The target is a bacterial HIT domain-containing protein.

Target sequence: MPMFVDTSPPGQCIFCRLVAGEIPAAKVYEDTLTIAFMDIGQVNPGHVLVATRRHAATLLDITPEEAAAVMQTAQRMAQAVRRAFDPPGITLLQANGREGDQTVFHFHMHVVPRHAQDGIALTWPRKEPGPAVLQAYADRLRTALRGDDSVTSGGG

Starting binder sequence: SEEERRRERELWSRVLRLLEEIARTGSEEAVRALIDFLREQMERGLIDYQLLAYLFFYYRATSEVFEEVVERNEEFRRFIEEVYERAR

Predicted structure:
């Protein structure tokens, strides 16, 4: 089955329908902020998805509380995967935006059991810009963090 | 609108009932009924192809009976492939 992109609005995307109980899924766990279910295109046995219950497209769109809850549920899933499948490794993957390889635009994290030579290649070209450029990159991030536009920064 | 959402839920409930029957029994009659119903809704522009593709993938992945029907019924197989293409 070829991969497809779901950018549907809230309530209409596949994960929204799943959260609402409108379509079937192999659900494993849920709480007030998160839901976990088996990926129907298993990469390896035990491949699980953890999604926010609320429709939000990317990591940049979820709340800090939701981000923490997803990571906690993902940890719970990884521990269950270890007990049930005993894989030699586990990879967590979360994609944001088309260029980050996101296909369903409802925030979700993959918990992927990994095995030697399982056909998954996580590689990227590594660049070495040199110390001065690297420090400049770090300085730019520090500046962006000091100018954080959090809810409290405006005071009202 | 609320009426449009209600009609959509009724549409997908019927689709799900037919898919469940195929998954449970392998019924060729249910396959025919499903295809005919879906083609009617397609002509009316009422099908969310990504949702339908998800449902086909789900039942093929979770039901050996369903997958056996897909393997033996060429018309159903071609119909599912058409849905996958439209979902892209």

All structures and binding effects described here are predicted by computation rather than measured in a laboratory.

Problem: What does Tyr54Glu, in the binder's third helix, do to binding?

Solution: Predicted affinity decreases sharply, and the starting design remains the parent. Tyr54 lies against target Ile14, Ile23 and Ile40 and hydrogen-bonds to the backbone of target Pro24. With glutamate, no reliable complex emerges, probably because a charge is a poor substitute for a ring among hydrophobic side chains.

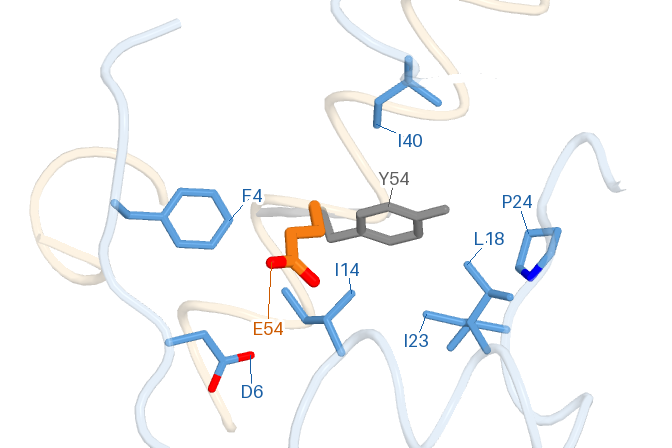
Tyr54Glu overlaid on the parent's pose, with the old side chain gray, the new one orange, and target residues including Ile14, Ile23, Pro24 and Ile40 blue. In every panel, a dashed line is a polar contact in that particular model; the discussion ignores those that don't recur across predictions.

Problem: How does Leu51Val, a turn earlier in that helix, fare?

Solution: It is predicted to strengthen binding, and this design becomes the parent. Leucine touches target Arg17 and Ile23, whereas valine keeps only Arg17. Losing a contact does not explain the gain, though the smaller side chain may fit more easily.

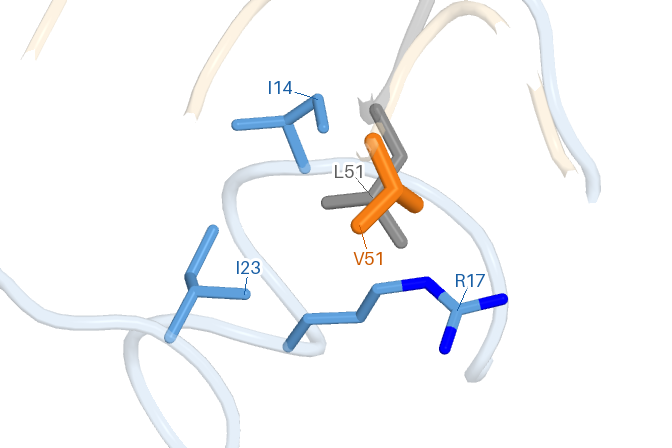
Leu51Val beside target Ile14, Arg17 and Ile23.

Problem: What follows from Leu55Met, also in the third helix?

Solution: Predicted affinity decreases, so leucine stays. It meets both Ile23 and Pro24 of the target, while methionine holds only Ile23. Branched leucine seems to suit this patch better, and a new contact between binder Gln50 and target Phe4 does not make up the difference.

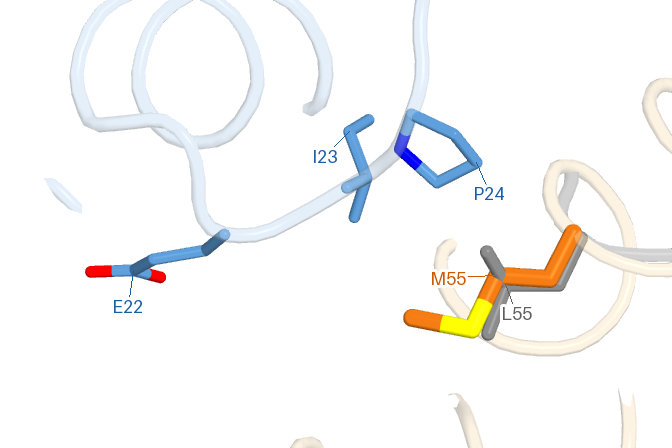
Leu55Met with target Glu22, Ile23 and Pro24.

Problem: Suppose the third helix takes Gln50Pro/Tyr58Phe. What happens?

Solution: Predicted affinity increases, and both changes are kept. Binder residue 50 gives up a hydrogen bond to the target's Val5 backbone, retains target Asp6 and gains target Ile14. Phe58 covers target Pro24 and Ala25 as tyrosine did, so that packing needs no hydroxyl.

Elsewhere, binder Ala87 forms a backbone-to-backbone hydrogen bond with target Val5, binder Phe57 trades target Met1 for Met3 and Phe4, and binder Tyr84 leaves target Pro2. The target's N-terminal segment may be settling more favorably, but neither change can be credited alone.

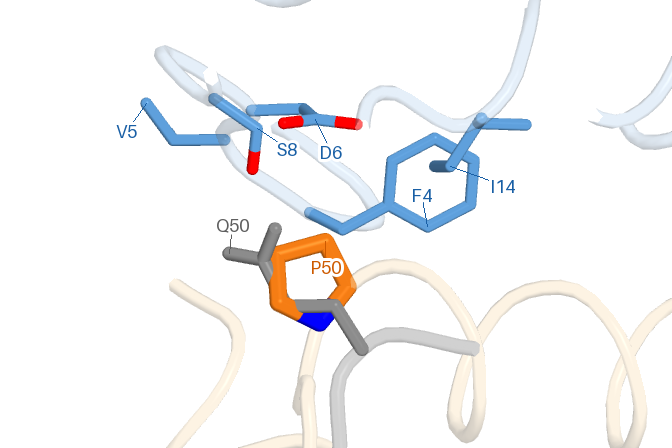
Gln50Pro near target Phe4, Val5, Asp6 and Ile14.

Problem: What is the effect of Tyr59Ile, farther along that helix?

Solution: The change is predicted to weaken binding greatly and is dropped. Tyr59 rests on target Pro24, and with isoleucine the binder cannot be placed with confidence. Aromatic rings often stack well on proline, which a shorter, branched side chain may fail to mimic.

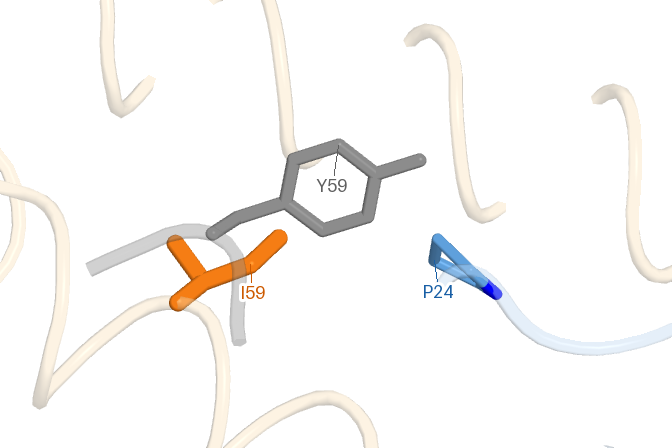
Tyr59Ile next to target Pro24.

Problem: How does the third helix respond to Val51Glu?

Solution: Predicted affinity decreases steeply, so valine remains. Its partner, target Arg17, might seem to invite a salt bridge, yet the glutamate design finds no convincing bound arrangement. Valine probably uses the nonpolar stem of that arginine, near target isoleucines where a charge would be costly to bury.

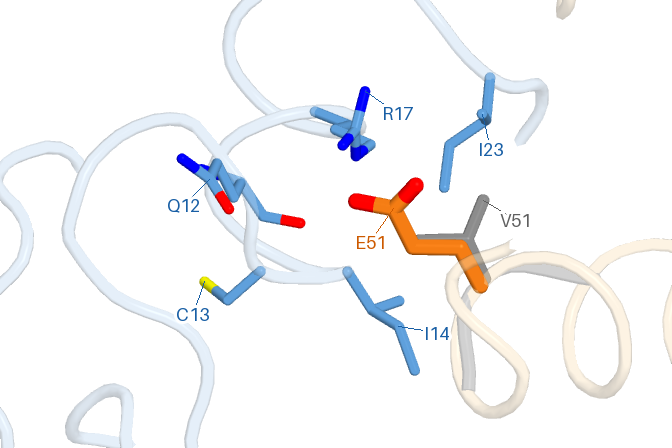
Val51Glu overlaid on the parent's pose, with target Ile14, Arg17 and Ile23.

Problem: What comes of Trp12Val/Ile35Leu/Phe57Glu, one change in each of the first three helices?

Solution: Predicted affinity is about the same, and the parent stands. Like tryptophan, binder Val12 only grazes the target, and binder residue 35 has no lasting contact in either form. Glu57 keeps target Met3 and Ile40 but loses Phe4. Meanwhile binder Arg9, Leu16 and Ala53 pick up target Glu22, Pro24 and Phe4, respectively, so gains may offset losses.

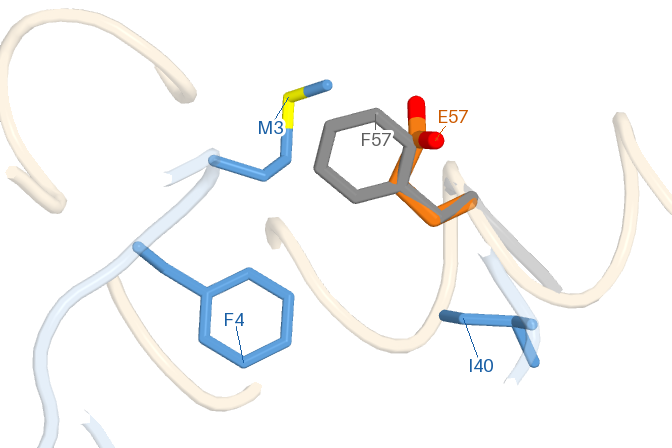
Phe57Glu with target Met3, Phe4 and Ile40.

Problem: Where does Pro50Gln/Phe57Gln/Phe58Tyr, all in the third helix, lead?

Solution: Predicted binding hardly moves, and the changes are not kept. Gln50 exchanges target Asp6 and Ile14 for Phe4 and the hydrogen bond to the Val5 backbone, which binder Ala87 loses. Gln57 retains target Met3 and Ile40 but releases Phe4, which binder Ala53 now meets. Tyr58 still covers target Pro24 and Ala25. These may be two comparable ways to hold the target's N-terminal segment.

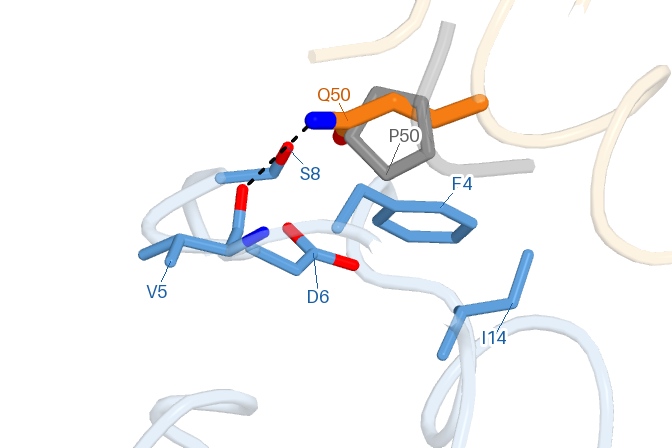
Pro50Gln beside target Phe4, Val5, Asp6 and Ile14.

Problem: What should we expect from Tyr59Phe/Ala61Asp, late in the third helix?

Solution: The pair is predicted to weaken binding severely and is set aside. In the parent, Tyr59 contacts target Pro24 and Ala61 brushes target Ile40; the new design has no dependable pose. The missing hydroxyl, a charge beside that isoleucine, or both could be responsible.

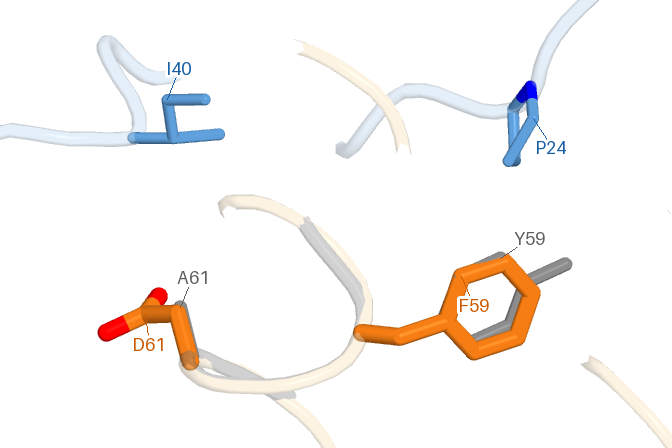
Tyr59Phe/Ala61Asp overlaid on the parent's pose, with target Pro24 and Ile40.

Problem: How about Asp48Glu/Tyr59Glu, in a binder loop and the helix that follows it?

Solution: Predicted affinity decreases greatly, leaving the parent in place. Asp48 forms a salt bridge with target Arg17 and Tyr59 sits on target Pro24, but the two glutamates yield no trustworthy complex. Tyr59Ile makes loss of the tyrosine a likely cause, although lengthening the acid at position 48 could also disturb its bridge.

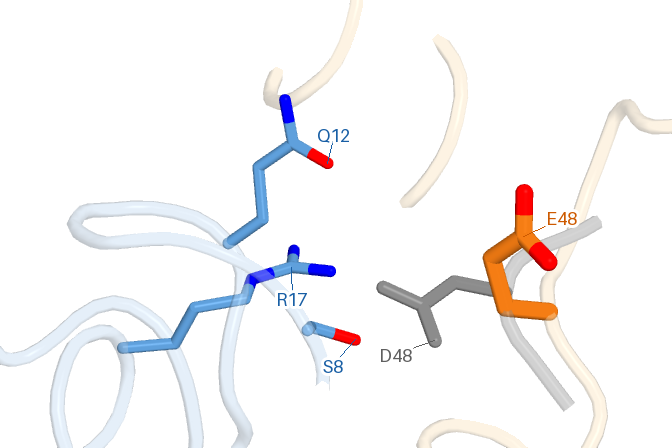
Asp48Glu near target Ser8, Gln12 and Arg17.

Problem: What does Leu16Phe/Ala53Gly/Ala87Gly do, across the first, third and fifth helices?

Solution: It is predicted to weaken binding markedly and is discarded. In the parent, Leu16 skims target Glu22 and Pro24, Ala53 skims target Phe4, and Ala87 pairs its backbone with that of target Val5. After the changes, the binder's placement is uncertain. Glycines may loosen the helices and phenylalanine may crowd the interface, but these effects cannot be separated.

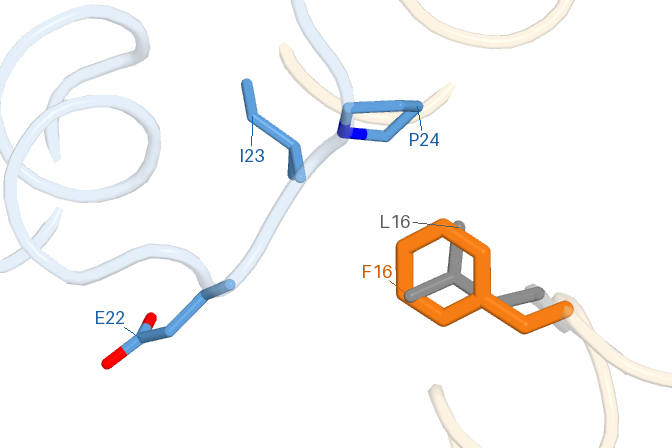
Leu16Phe with target Glu22, Ile23 and Pro24.

Problem: What happens with Pro50Glu/Arg88Ile, in the third helix and at the binder's C-terminus?

Solution: Predicted affinity decreases by a wide margin, and neither change is kept. Proline's packing against target Asp6 and Ile14 gives way to glancing contact with Val5 and Ile14. Arg88 hydrogen-bonds to the target's Pro2 backbone, whereas isoleucine merely brushes target Met3. Binder Ala87 also loses its bond to target Val5, suggesting a looser hold on the whole N-terminal segment.

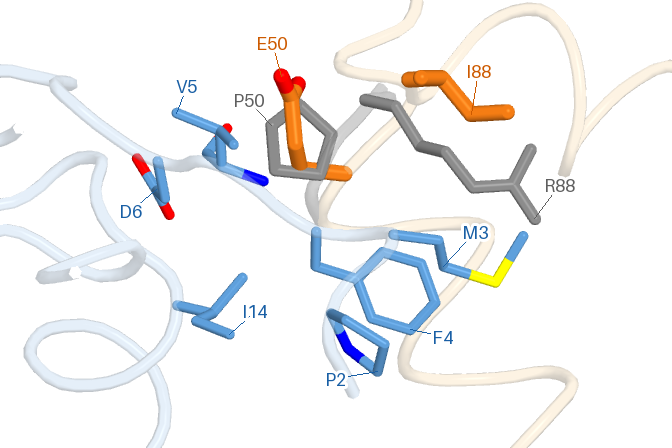
Pro50Glu/Arg88Ile with target Pro2, Met3, Val5, Asp6 and Ile14.

Problem: How does Trp12Val/Leu16Val/Leu38Ala, in the first two helices, compare with the parent?

Solution: Predicted affinity increases, making this design the new parent. Val12 settles against target Arg17, which tryptophan only grazed, and binder Arg9 gains target Glu22. Binder residue 16 still touches lightly, and residue 38 has no persistent target contact before or after. Smaller side chains may let the first helix sit better. Trp12Val also appears in an earlier neutral design, however, so the credit belongs to the set.

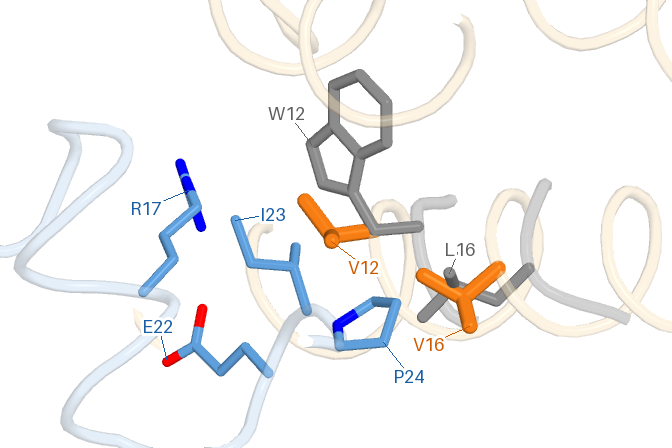
Trp12Val/Leu16Val beside target Arg17, Glu22, Ile23 and Pro24.

Problem: What results from Glu8Ser/Phe57Glu, in the first and third helices?

Solution: Predicted affinity is essentially unchanged, so the parent stays. Ser8 hydrogen-bonds to target Arg17, which glutamate scarcely touched, and Glu57 again keeps target Met3 and Ile40 without Phe4. Binder Tyr84 and Ala87 gain target Met3 and Phe4, respectively, while binder Pro50 loses target Ile14. The exchanges appear to balance.

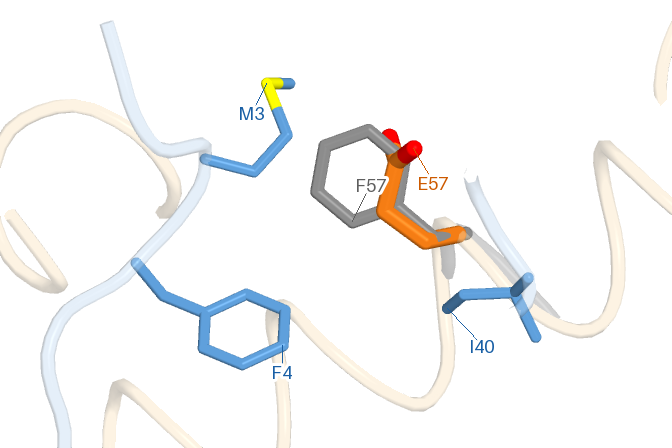
Phe57Glu near target Met3, Phe4 and Ile40.

Problem: What does Ser13Lys do in the first helix?

Solution: Predicted binding stays about level, and serine is retained. Neither side chain makes sustained contact with the target, so the added charge presumably has little to act on.

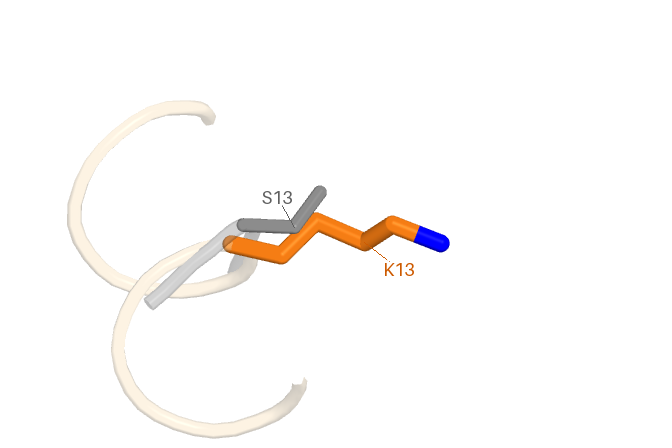
Ser13Lys, with no target residue near enough to draw.

Problem: How does Arg5Glu/Phe58Met, in the first and third helices, turn out?

Solution: It is predicted to weaken binding substantially and is not adopted. Binder residue 5 loses a faint contact with target Gly11, and Met58 touches target Pro24 and Ile40 instead of Pro24 and Ala25. Target Pro24 also loses its backbone hydrogen bond from binder Tyr54 and its packing with binder Leu55. Binder Pro50 moves from target Ile14 to Val5, and binder Phe57 adds target Gly41. The ring at position 58 may keep its neighbors aligned, though this pair does not isolate it.

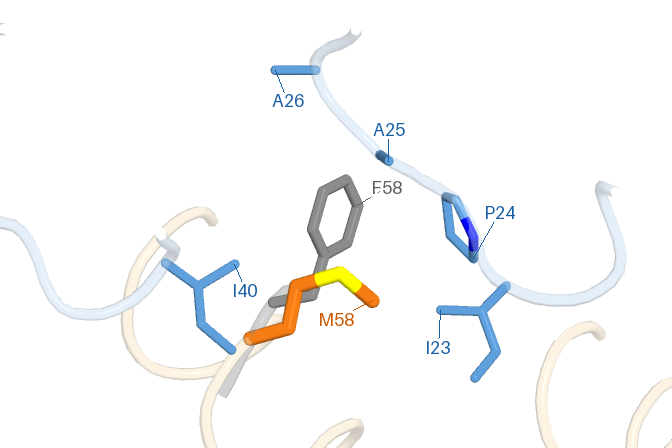
Phe58Met with target Ile23, Pro24, Ala25 and Ile40.

The best design overall carries Trp12Val/Leu16Val/Leu38Ala/Gln50Pro/Leu51Val/Tyr58Phe. Its interface is modelled with confidence, and its predicted affinity is far above that of the starting binder.

Final binder sequence: SEEERRRERELVSRVVRLLEEIARTGSEEAVRALIDFAREQMERGLIDYPVLAYLFFFYRATSEVFEEVVERNEEFRRFIEEVYERAR

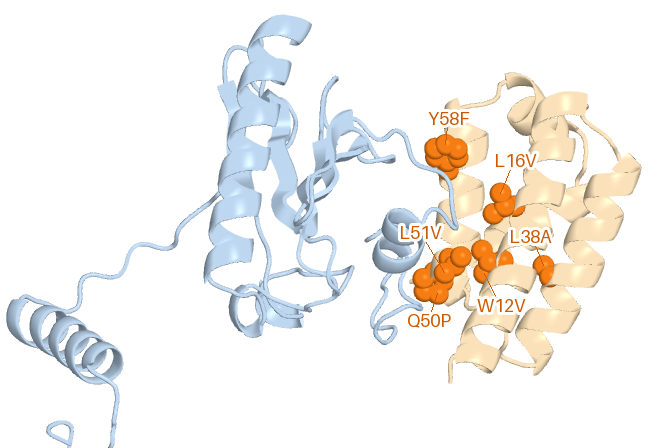
The whole final complex, with the target pale blue, the binder pale orange, and side chains that differ from the start as orange spheres.

The predictions favor a binder whose third helix covers the target's Ile14, Ile23, Pro24 and Ile40. On the binder, that means Tyr54 for packing and a hydrogen bond to the target backbone, with Leu55, an aromatic ring at 58 and Tyr59 gathered around target Pro24. Binder position 51 does best with compact, nonpolar valine. Position 57 is more forgiving, accepting glutamate or glutamine alongside other changes.

Around this center, the favored binder holds the target's N-terminal segment through Pro50, the Ala87 backbone and Arg88, while its Arg9 and Val12 meet target Glu22 and Arg17. Smaller side chains at binder positions 12, 16 and 38 are favored as a group. The predictions argue against glutamate at binder positions 51 and 54, methionine at 55 and replacing Tyr59. Less certainly, since they appear only in combinations, they also disfavor glutamate at 50, methionine at 58, aspartate at 61 and glycine at 53 and 87.